Engineer: The target is glutamyl-tRNA synthetase from Mycoplasmatota, possibly just one domain: MTVNFKSNFVQNGNDFEVAFKAPLLQEDEFEGAKVIEFIDPERKIVNRFEFGEKEILIIAGPSSIQLVLDETVDNEYPVEGKFMPIVTFMKEYNKEENLFEFKYELLSTRGDEIGKFHITISIEE

The starting design is a 66-residue minibinder: KHLVVEDYKNFVILFYWDEDEEELKMKAFPVKLSDEEREELERLVEDPEVSIEEIIEYLKEVEKRQ

Co-folded model of the target and the binder:
């Protein structure tokens, strides 16, 4: 099985996109959430996604980000072995059997925008 | 200084702690680094005397050359 990953964001009038195909390393269910794992070929790290009903947990290397649909969530971002406070807000989340699409914002603790991301993950044979 | 560089083949992202505003910032640069440019960026990042602003200016200069 193959994972199709796409992440898009815009900054200063430029469109940025990470897109790749990777082998599906693991597919499972954990506490009612669909779990997938694959290796990001550009960064050479394992990405784990836990897709719940309204919640997504993203684990990539030292990074662990929780997203909850229509809610602000206190998170942290690793910078040189330290964890800096950030806030997440997931604006959209569409979950199907082999297709996950979501949009979220990274915000400072004061609510200033750090970034806006659109992620599409599909699984194919 | 406190920063993480994410180097993708067609762009570079800086995540850095802004000391004055006390918040995390993200800046993306649509640059494709040569091997020489990547080595220079690594030297700048590792040098404690080099500021985040100097690294941002370096990436802006790389962008202008492309």
């Amino acid at each position: 099985m193959t994972v199709n990953f796409k992440s898009n964001f815009v900054q200063n009038g430029n469109d940025f996109e990470v897109a790749f195909k990777a082998p599906l390393l693991q597919e499972d269910e954990f506490e009612g959430a669909k779990v997938i794992e694959f290796i990001d070929p550009e960064r050479k790290i394992v990405n784990r996604f836990e897709f719940g009903e309204k919640e997504i947990l993203i684990i990539a290397g030292p990074s662990s980000i929780q997203l909850v649909l229509d809610e602000t969530v206190d998170n942290e971002y690793p910078v040189e072995g330290k964890f800096m406070p950030i806030v997440t807000f997931m604006k959209e989340y569409n979950k199907e059997e082999n297709l996950f699409e979501f949009k979220y914002e990274l915000l400072s603790t004061r609510g200033d925008e750090i970034g806006k991301f659109h992620i599409t993950i599909s699984i194919e044979e | 200084k406190h920063l993480v560089v994410e180097d993708y083949k067609n762009f570079v992202i800086l995540f850095y702690w802004d000391e004055d505003e006390e918040e995390l910032k993200m800046k993306a640069f649509p640059v494709k680094l040569s091997d020489e440019e990547r080595e220079e960026l690594e030297r700048l990042v590792e040098d404690p005397e080099v500021s985040i602003e100097e690294i941002i200016e370096y990436l802006k200069e790389v962008e202008k050359r492309q």

How does it sit?

Analyst: All structures and binding effects here are predictions, not measurements. Three binder strands lie against the target's sheet. Binder Phe11, Ile13, Met26 and Ala28 gather around target Phe9, while binder Phe15 and Leu24 meet target Tyr77. Binder Glu6 and Glu23 form salt bridges with target Arg43 and Arg110, respectively. Each mutant is compared with the parent, the best design so far.

Engineer: What do Glu6Gly, Tyr8Lys, Phe15Leu and Phe29Tyr do?

Analyst: The modelled interface deteriorates sharply. Glycine gives up the salt bridge to target Arg43 and a hydrogen bond to Tyr77. Lys8 meets target Glu42 instead of Val18 and Arg43, and binder His2 loses its packing. These losses probably add up.

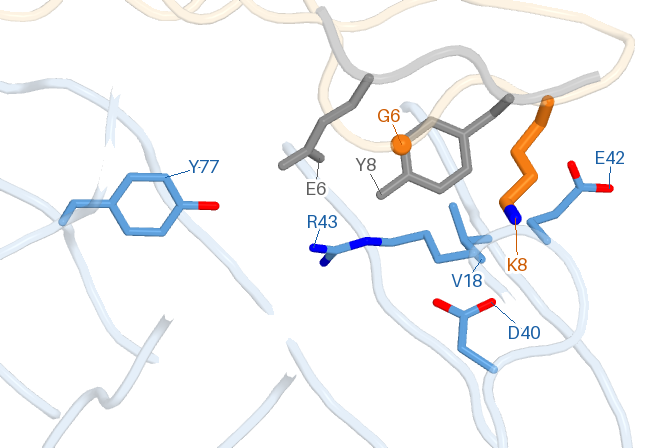
Tyr8Lys and Glu6Gly near target Val18, Glu42, Arg43 and Tyr77, with old side chains gray, new ones orange and target residues blue. Each close-up shows one of several predicted models, with close polar atoms joined by dashes; the text counts only contacts that most of the models share.

Engineer: And Lys1Leu, Glu23Arg and Leu24Ile?

Analyst: This mutant is far less likely to bind, by the model, and has no reliable placement. Arg23 would face target Arg110 with a like charge, and isoleucine may fit poorly where Leu24 nestles among target Tyr77, Met84, Ile86 and Ile114.

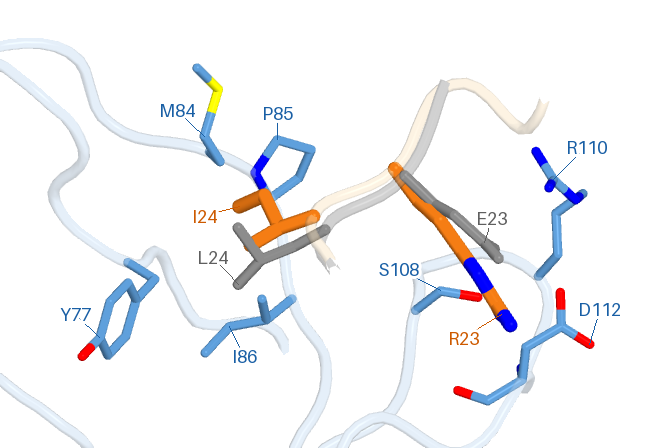
Glu23Arg and Leu24Ile overlaid on the parent's pose, near target Tyr77, Met84, Ile86 and Arg110.

Engineer: What about Phe11Asp, Glu21Asp, Leu24Ile and Lys25Asn?

Analyst: They are predicted to destabilize the complex greatly. The binding geometry becomes uncertain. Asp11 would bring charge to the greasy patch of target Phe9, Phe16 and Val18, though the recurring Leu24Ile is also suspect.

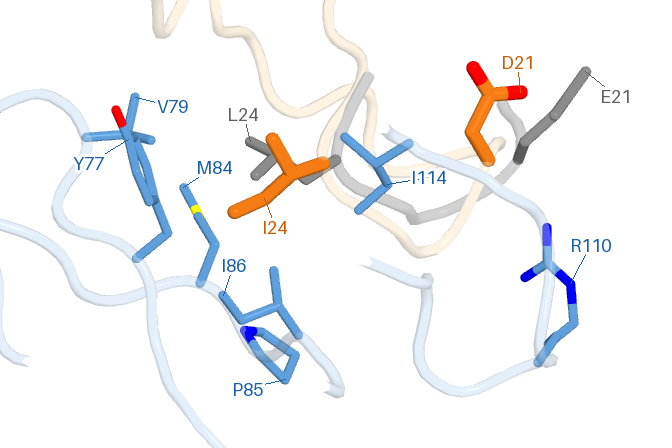
Leu24Ile and Glu21Asp overlaid on the parent's pose, near target Tyr77, Ile86 and Arg110.

Engineer: Suppose we take Leu3Ile, Phe11Tyr and Met26Leu?

Analyst: Binding becomes much less likely, by the model. No clear pose remains to explain why. Branched leucine might not follow methionine's path to target Phe9 and Phe117, or the new hydroxyl at binder position 11 might be poorly accommodated.

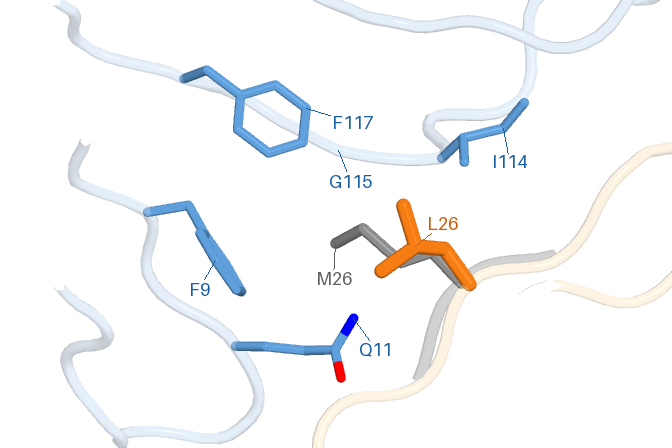
Met26Leu overlaid on the parent's pose, near target Phe9, Gln11 and Phe117.

Engineer: How do Ile13Val, Phe15Met, Glu23Lys and Ala28Asn fare?

Analyst: The modelled interface deteriorates severely, leaving no dependable arrangement. Lys23 would again put positive charge beside target Arg110. Asparagine may also be too large and polar where Ala28 lies against target Phe9 and Phe16.

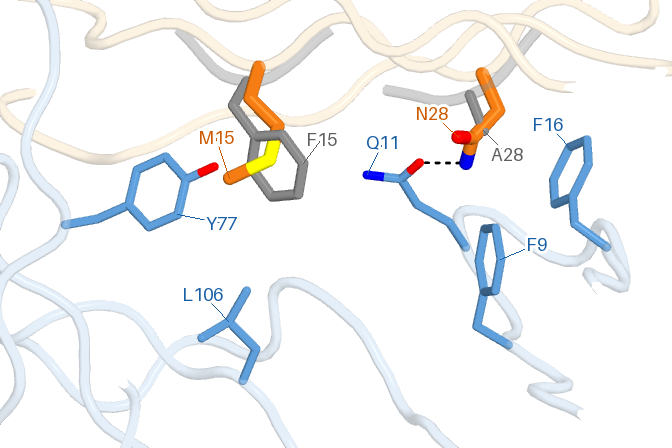
Ala28Asn and Phe15Met near target Phe9, Phe16 and Tyr77.

Engineer: Then Leu3His, Glu22Gln and Leu24Arg?

Analyst: A large destabilization of the complex is predicted. The binder finds no convincing position, plausibly because arginine forces a long, charged side chain into the hydrophobic site around target Met84 and Ile86.

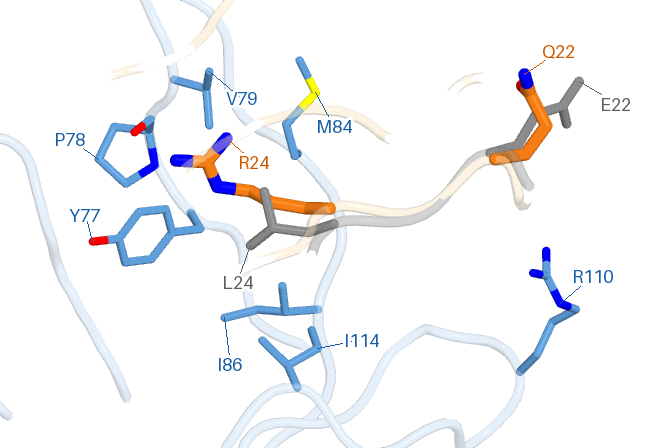
Leu24Arg and Glu22Gln overlaid on the parent's pose, near target Tyr77, Met84, Ile86 and Arg110.

Engineer: What happens with Val4Phe, Lys25His and Lys27Arg?

Analyst: The mutant is less likely to bind, by the model. Phe4 rests on target Tyr77, whereas valine rests on Val79. Hydrogen bonds from binder Leu3 to target Glu80 and binder Glu23 to target Ser108 disappear, so the bulky ring may shift the sheet.

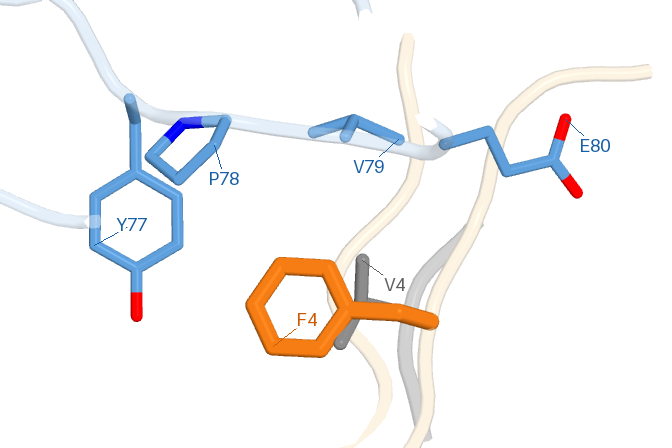
Val4Phe beside target Tyr77, Val79 and Glu80.

Engineer: And Lys1Tyr, His2Asn, Glu23Arg and Ala28Leu?

Analyst: These are predicted to destabilize the complex heavily, and the pose is unresolved. Besides the possible repulsion at Arg23, Leu28 could crowd target Phe9 and Phe16, while Asn2 offers target Lys82 and Met84 less surface than histidine.

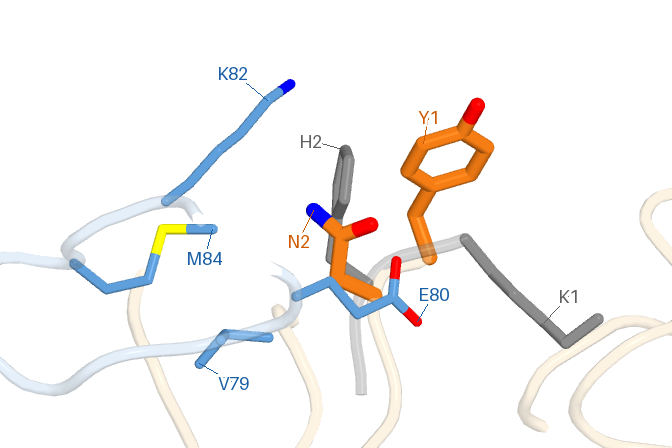
His2Asn and Lys1Tyr overlaid on the parent's pose, near target Glu80, Lys82 and Met84.

Engineer: What of His2Tyr, Glu23Met and Lys27Gln?

Analyst: The modelled interface improves, and this mutant becomes the parent. Tyr2 keeps the contacts with target Lys82 and Met84, perhaps benefiting from its larger ring. Met23 still lies against target Ser108 and Asp112. It sacrifices a hydrogen bond and the salt bridge to target Arg110, but removes a negative charge beside Asp112, possibly a worthwhile trade. Gln27 only grazes target Gln11, like the lysine. No mutation can be credited alone.

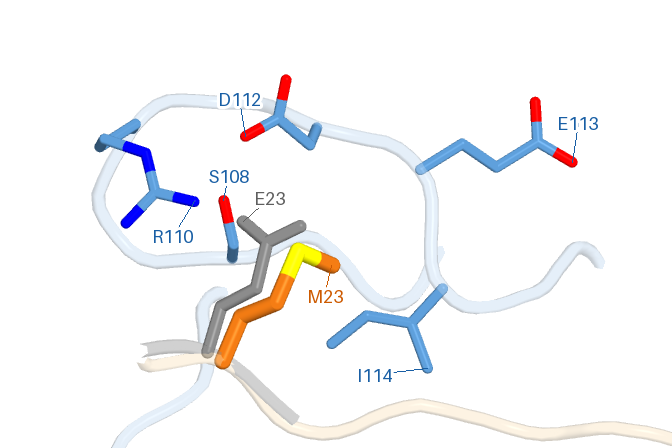
Glu23Met near target Ser108, Arg110 and Asp112.

Engineer: From there, Tyr2Phe, Leu3Met, Tyr8Thr and Glu22Arg?

Analyst: By the model, that mutant is far less likely to bind. Phe2 keeps its neighbours and Arg22 gains a backbone hydrogen bond to target Arg110. However, Met3 loses the one to target Glu80, and short Thr8 hardly reaches target Val18, which may matter more.

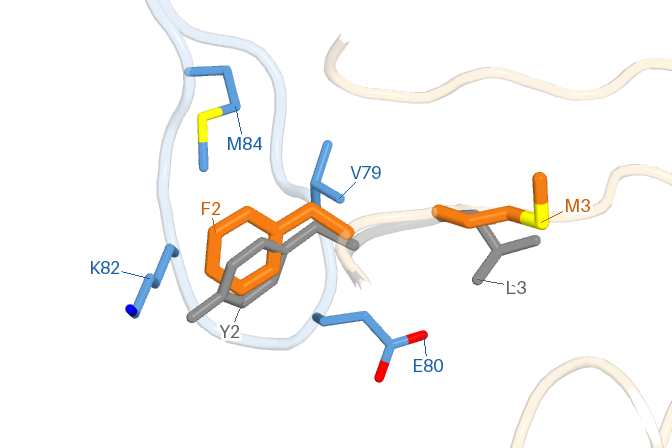
Tyr2Phe and Leu3Met near target Val79, Glu80, Lys82 and Met84.

Engineer: How about Leu3Val, Asp7Ile and Lys9Pro?

Analyst: The modelled interface is about as good, so the parent stays. Val3 preserves the backbone hydrogen bond to target Glu80, and Ile7 makes no lasting contact. Binder Pro9 and Tyr8 settle against target Glu42 without evident benefit.

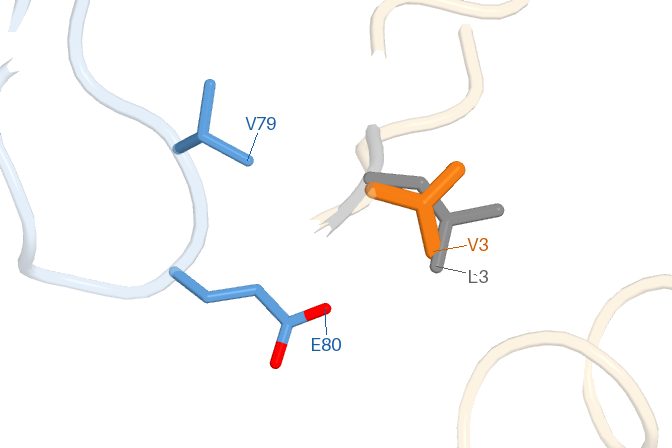
Leu3Val beside target Val79 and Glu80.

Engineer: And Val4Lys, Phe11Met, Ile13Asn and Leu24Glu?

Analyst: They are predicted to destabilize the complex drastically. No trustworthy pose emerges. Asn13 and Glu24 would put polar groups against target Phe9 and Ile86, respectively, probably undermining both hydrophobic patches.

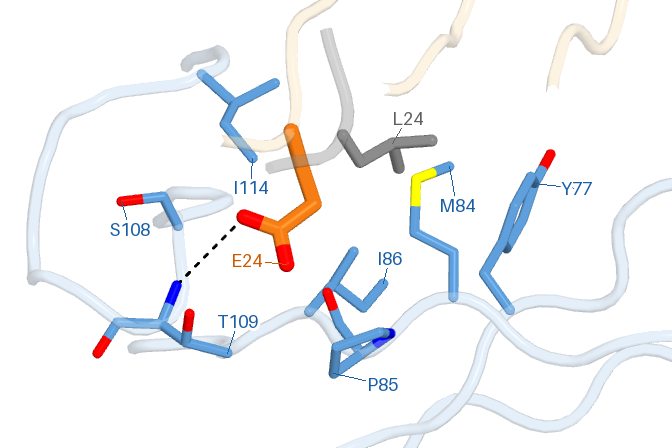
Leu24Glu near target Tyr77, Met84, Ile86 and Ile114.

Engineer: What follows from Leu24Gln, Gln27Arg and Phe29Leu?

Analyst: The modelled interface deteriorates greatly, with no settled placement. Binder positions 27 and 29 scarcely contact the target in the parent, so Gln24 is the likeliest cause. Even an uncharged polar group seems unwelcome there.

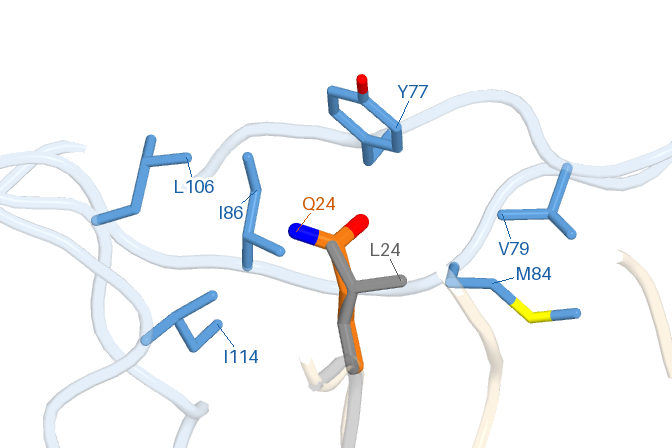
Leu24Gln overlaid on the parent's pose, near target Tyr77, Ile86 and Ile114.

Engineer: What about Glu6Gln, Phe15Ile and Glu39Arg?

Analyst: The complex's predicted stability hardly changes, and the parent is kept. Gln6 lies against target Arg43, which this parent's glutamate only brushes. Ile15 maintains contact with target Tyr77, suggesting a ring is unnecessary. Arg39, on the binder's helix, stays clear of the target.

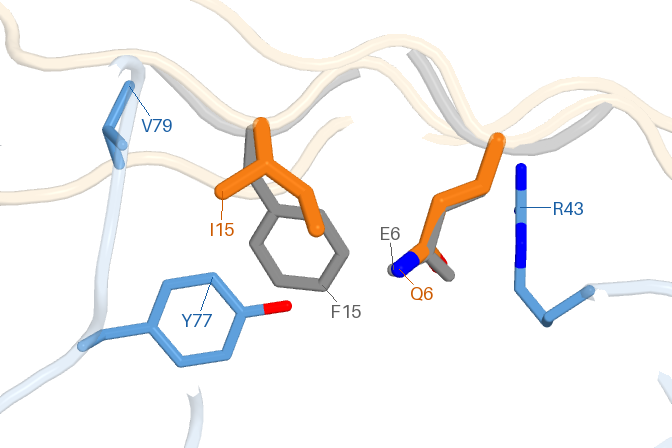
Glu6Gln and Phe15Ile near target Arg43, Tyr77 and Val79.

Engineer: And Tyr2Arg, Leu3Asp, Lys9Arg and Phe15Leu?

Analyst: Binding is much less likely, by the model, and the pose is indeterminate. Arg2 near target Lys82 and Asp3 near target Glu80 would each meet a like charge, which could dislodge the binder's first strand.

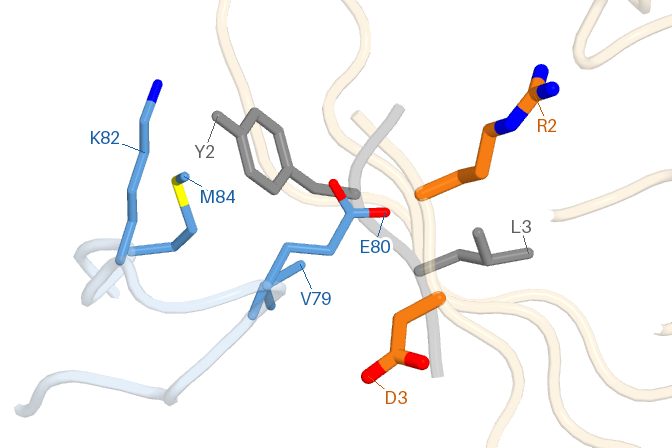
Tyr2Arg and Leu3Asp overlaid on the parent's pose, near target Glu80, Lys82 and Met84.

Engineer: How do Leu3Val, Phe11Val, Gln27Glu and Glu46Lys compare?

Analyst: This mutant is about as likely to bind, by the model, and is not adopted. Val11 retains target Phe16 and Val18 but loses Phe9 and Glu17. New hydrogen bonds, from Glu27 to target Asn12 and binder Lys9 to target Glu42, may offset that and the lost bond between binder Ala28 and target Gln11.

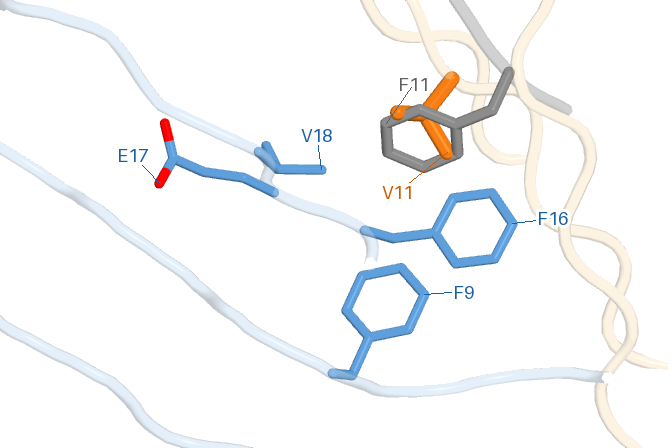
Phe11Val near target Phe9, Phe16, Glu17 and Val18.

Engineer: What do Glu6Gln, Lys9Pro and Phe15Ile give?

Analyst: The modelled interface holds roughly level, so the parent stands. Ile15 still meets target Tyr77. Binder Met26 leaves target Phe9 for Tyr77, Leu106 and Ile114, and binder Phe11 also loses Phe9, apparently an even exchange.

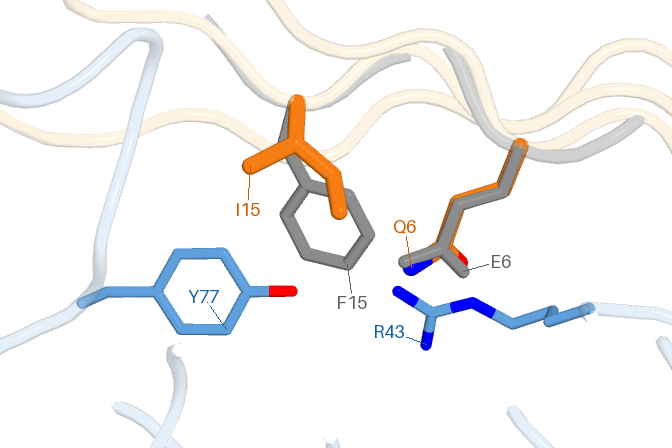
Phe15Ile and Glu6Gln near target Arg43 and Tyr77.

Engineer: And Val4Glu, Glu6Gln, Phe11Val and Phe15Ile?

Analyst: Together they are predicted to stabilize the complex, and they are carried forward. Glu4 leaves target Val79 to form a salt bridge with Arg43 and a hydrogen bond with Tyr77, the roles binder Glu6 has in the starting design. Binder Tyr2 spreads onto target Val79 and Glu80, although binder Leu3 loses its backbone bond. The other three mutations appear in mutants with little net change, which points to Glu4 without isolating it.

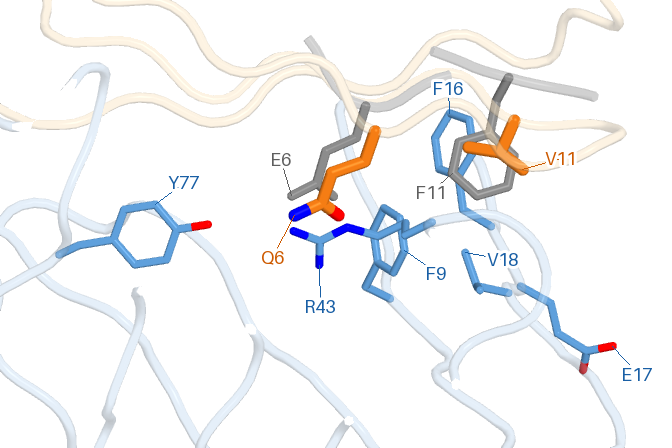
Phe11Val and Glu6Gln near target Phe16, Val18, Arg43 and Tyr77.

Engineer: Which design comes out best?

Analyst: That one, which is far more likely to bind than the starting design, by the model, and has a confidently predicted interface. It carries His2Tyr, Val4Glu, Glu6Gln, Phe11Val, Phe15Ile, Glu23Met and Lys27Gln: KYLEVQDYKNVVILIYWDEDEEMLKMQAFPVKLSDEEREELERLVEDPEVSIEEIIEYLKEVEKRQ

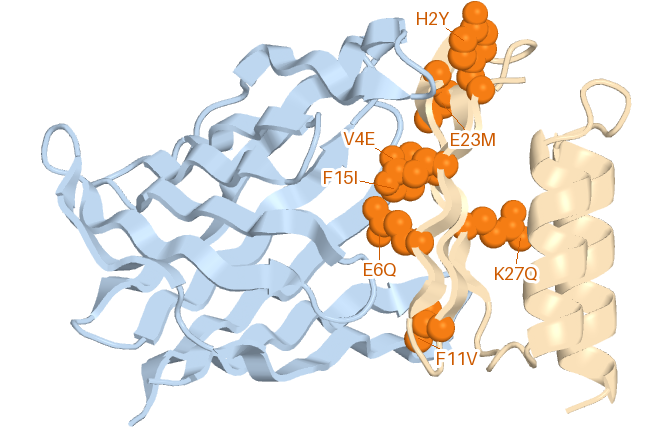
The whole final complex, with the target pale blue, the binder pale orange and side chains that differ from the start as orange spheres.

Engineer: So what does this target want from a binder?

Analyst: The predictions favor hydrophobic cover for two patches. Binder Val11, Ile13, Met26 and small Ala28 cover the one around target Phe9 and Phe16. Binder Ile15, Trp17 and Leu24 cover the one around target Tyr77, Met84 and Ile86. Positions 11 and 15 tolerate valine and isoleucine, respectively, but every mutant replacing Leu24 or Ala28 fares much worse.

Around those patches, the model favors tyrosines at binder positions 2 and 8, glutamate at 4 to pair with target Arg43 and Tyr77, and uncharged methionine at 23 beside target Asp112. It disfavors polar groups in the patches, extra bulk at 28 and positive charge at 23. Because the mutations come in groups, each preference remains an inference.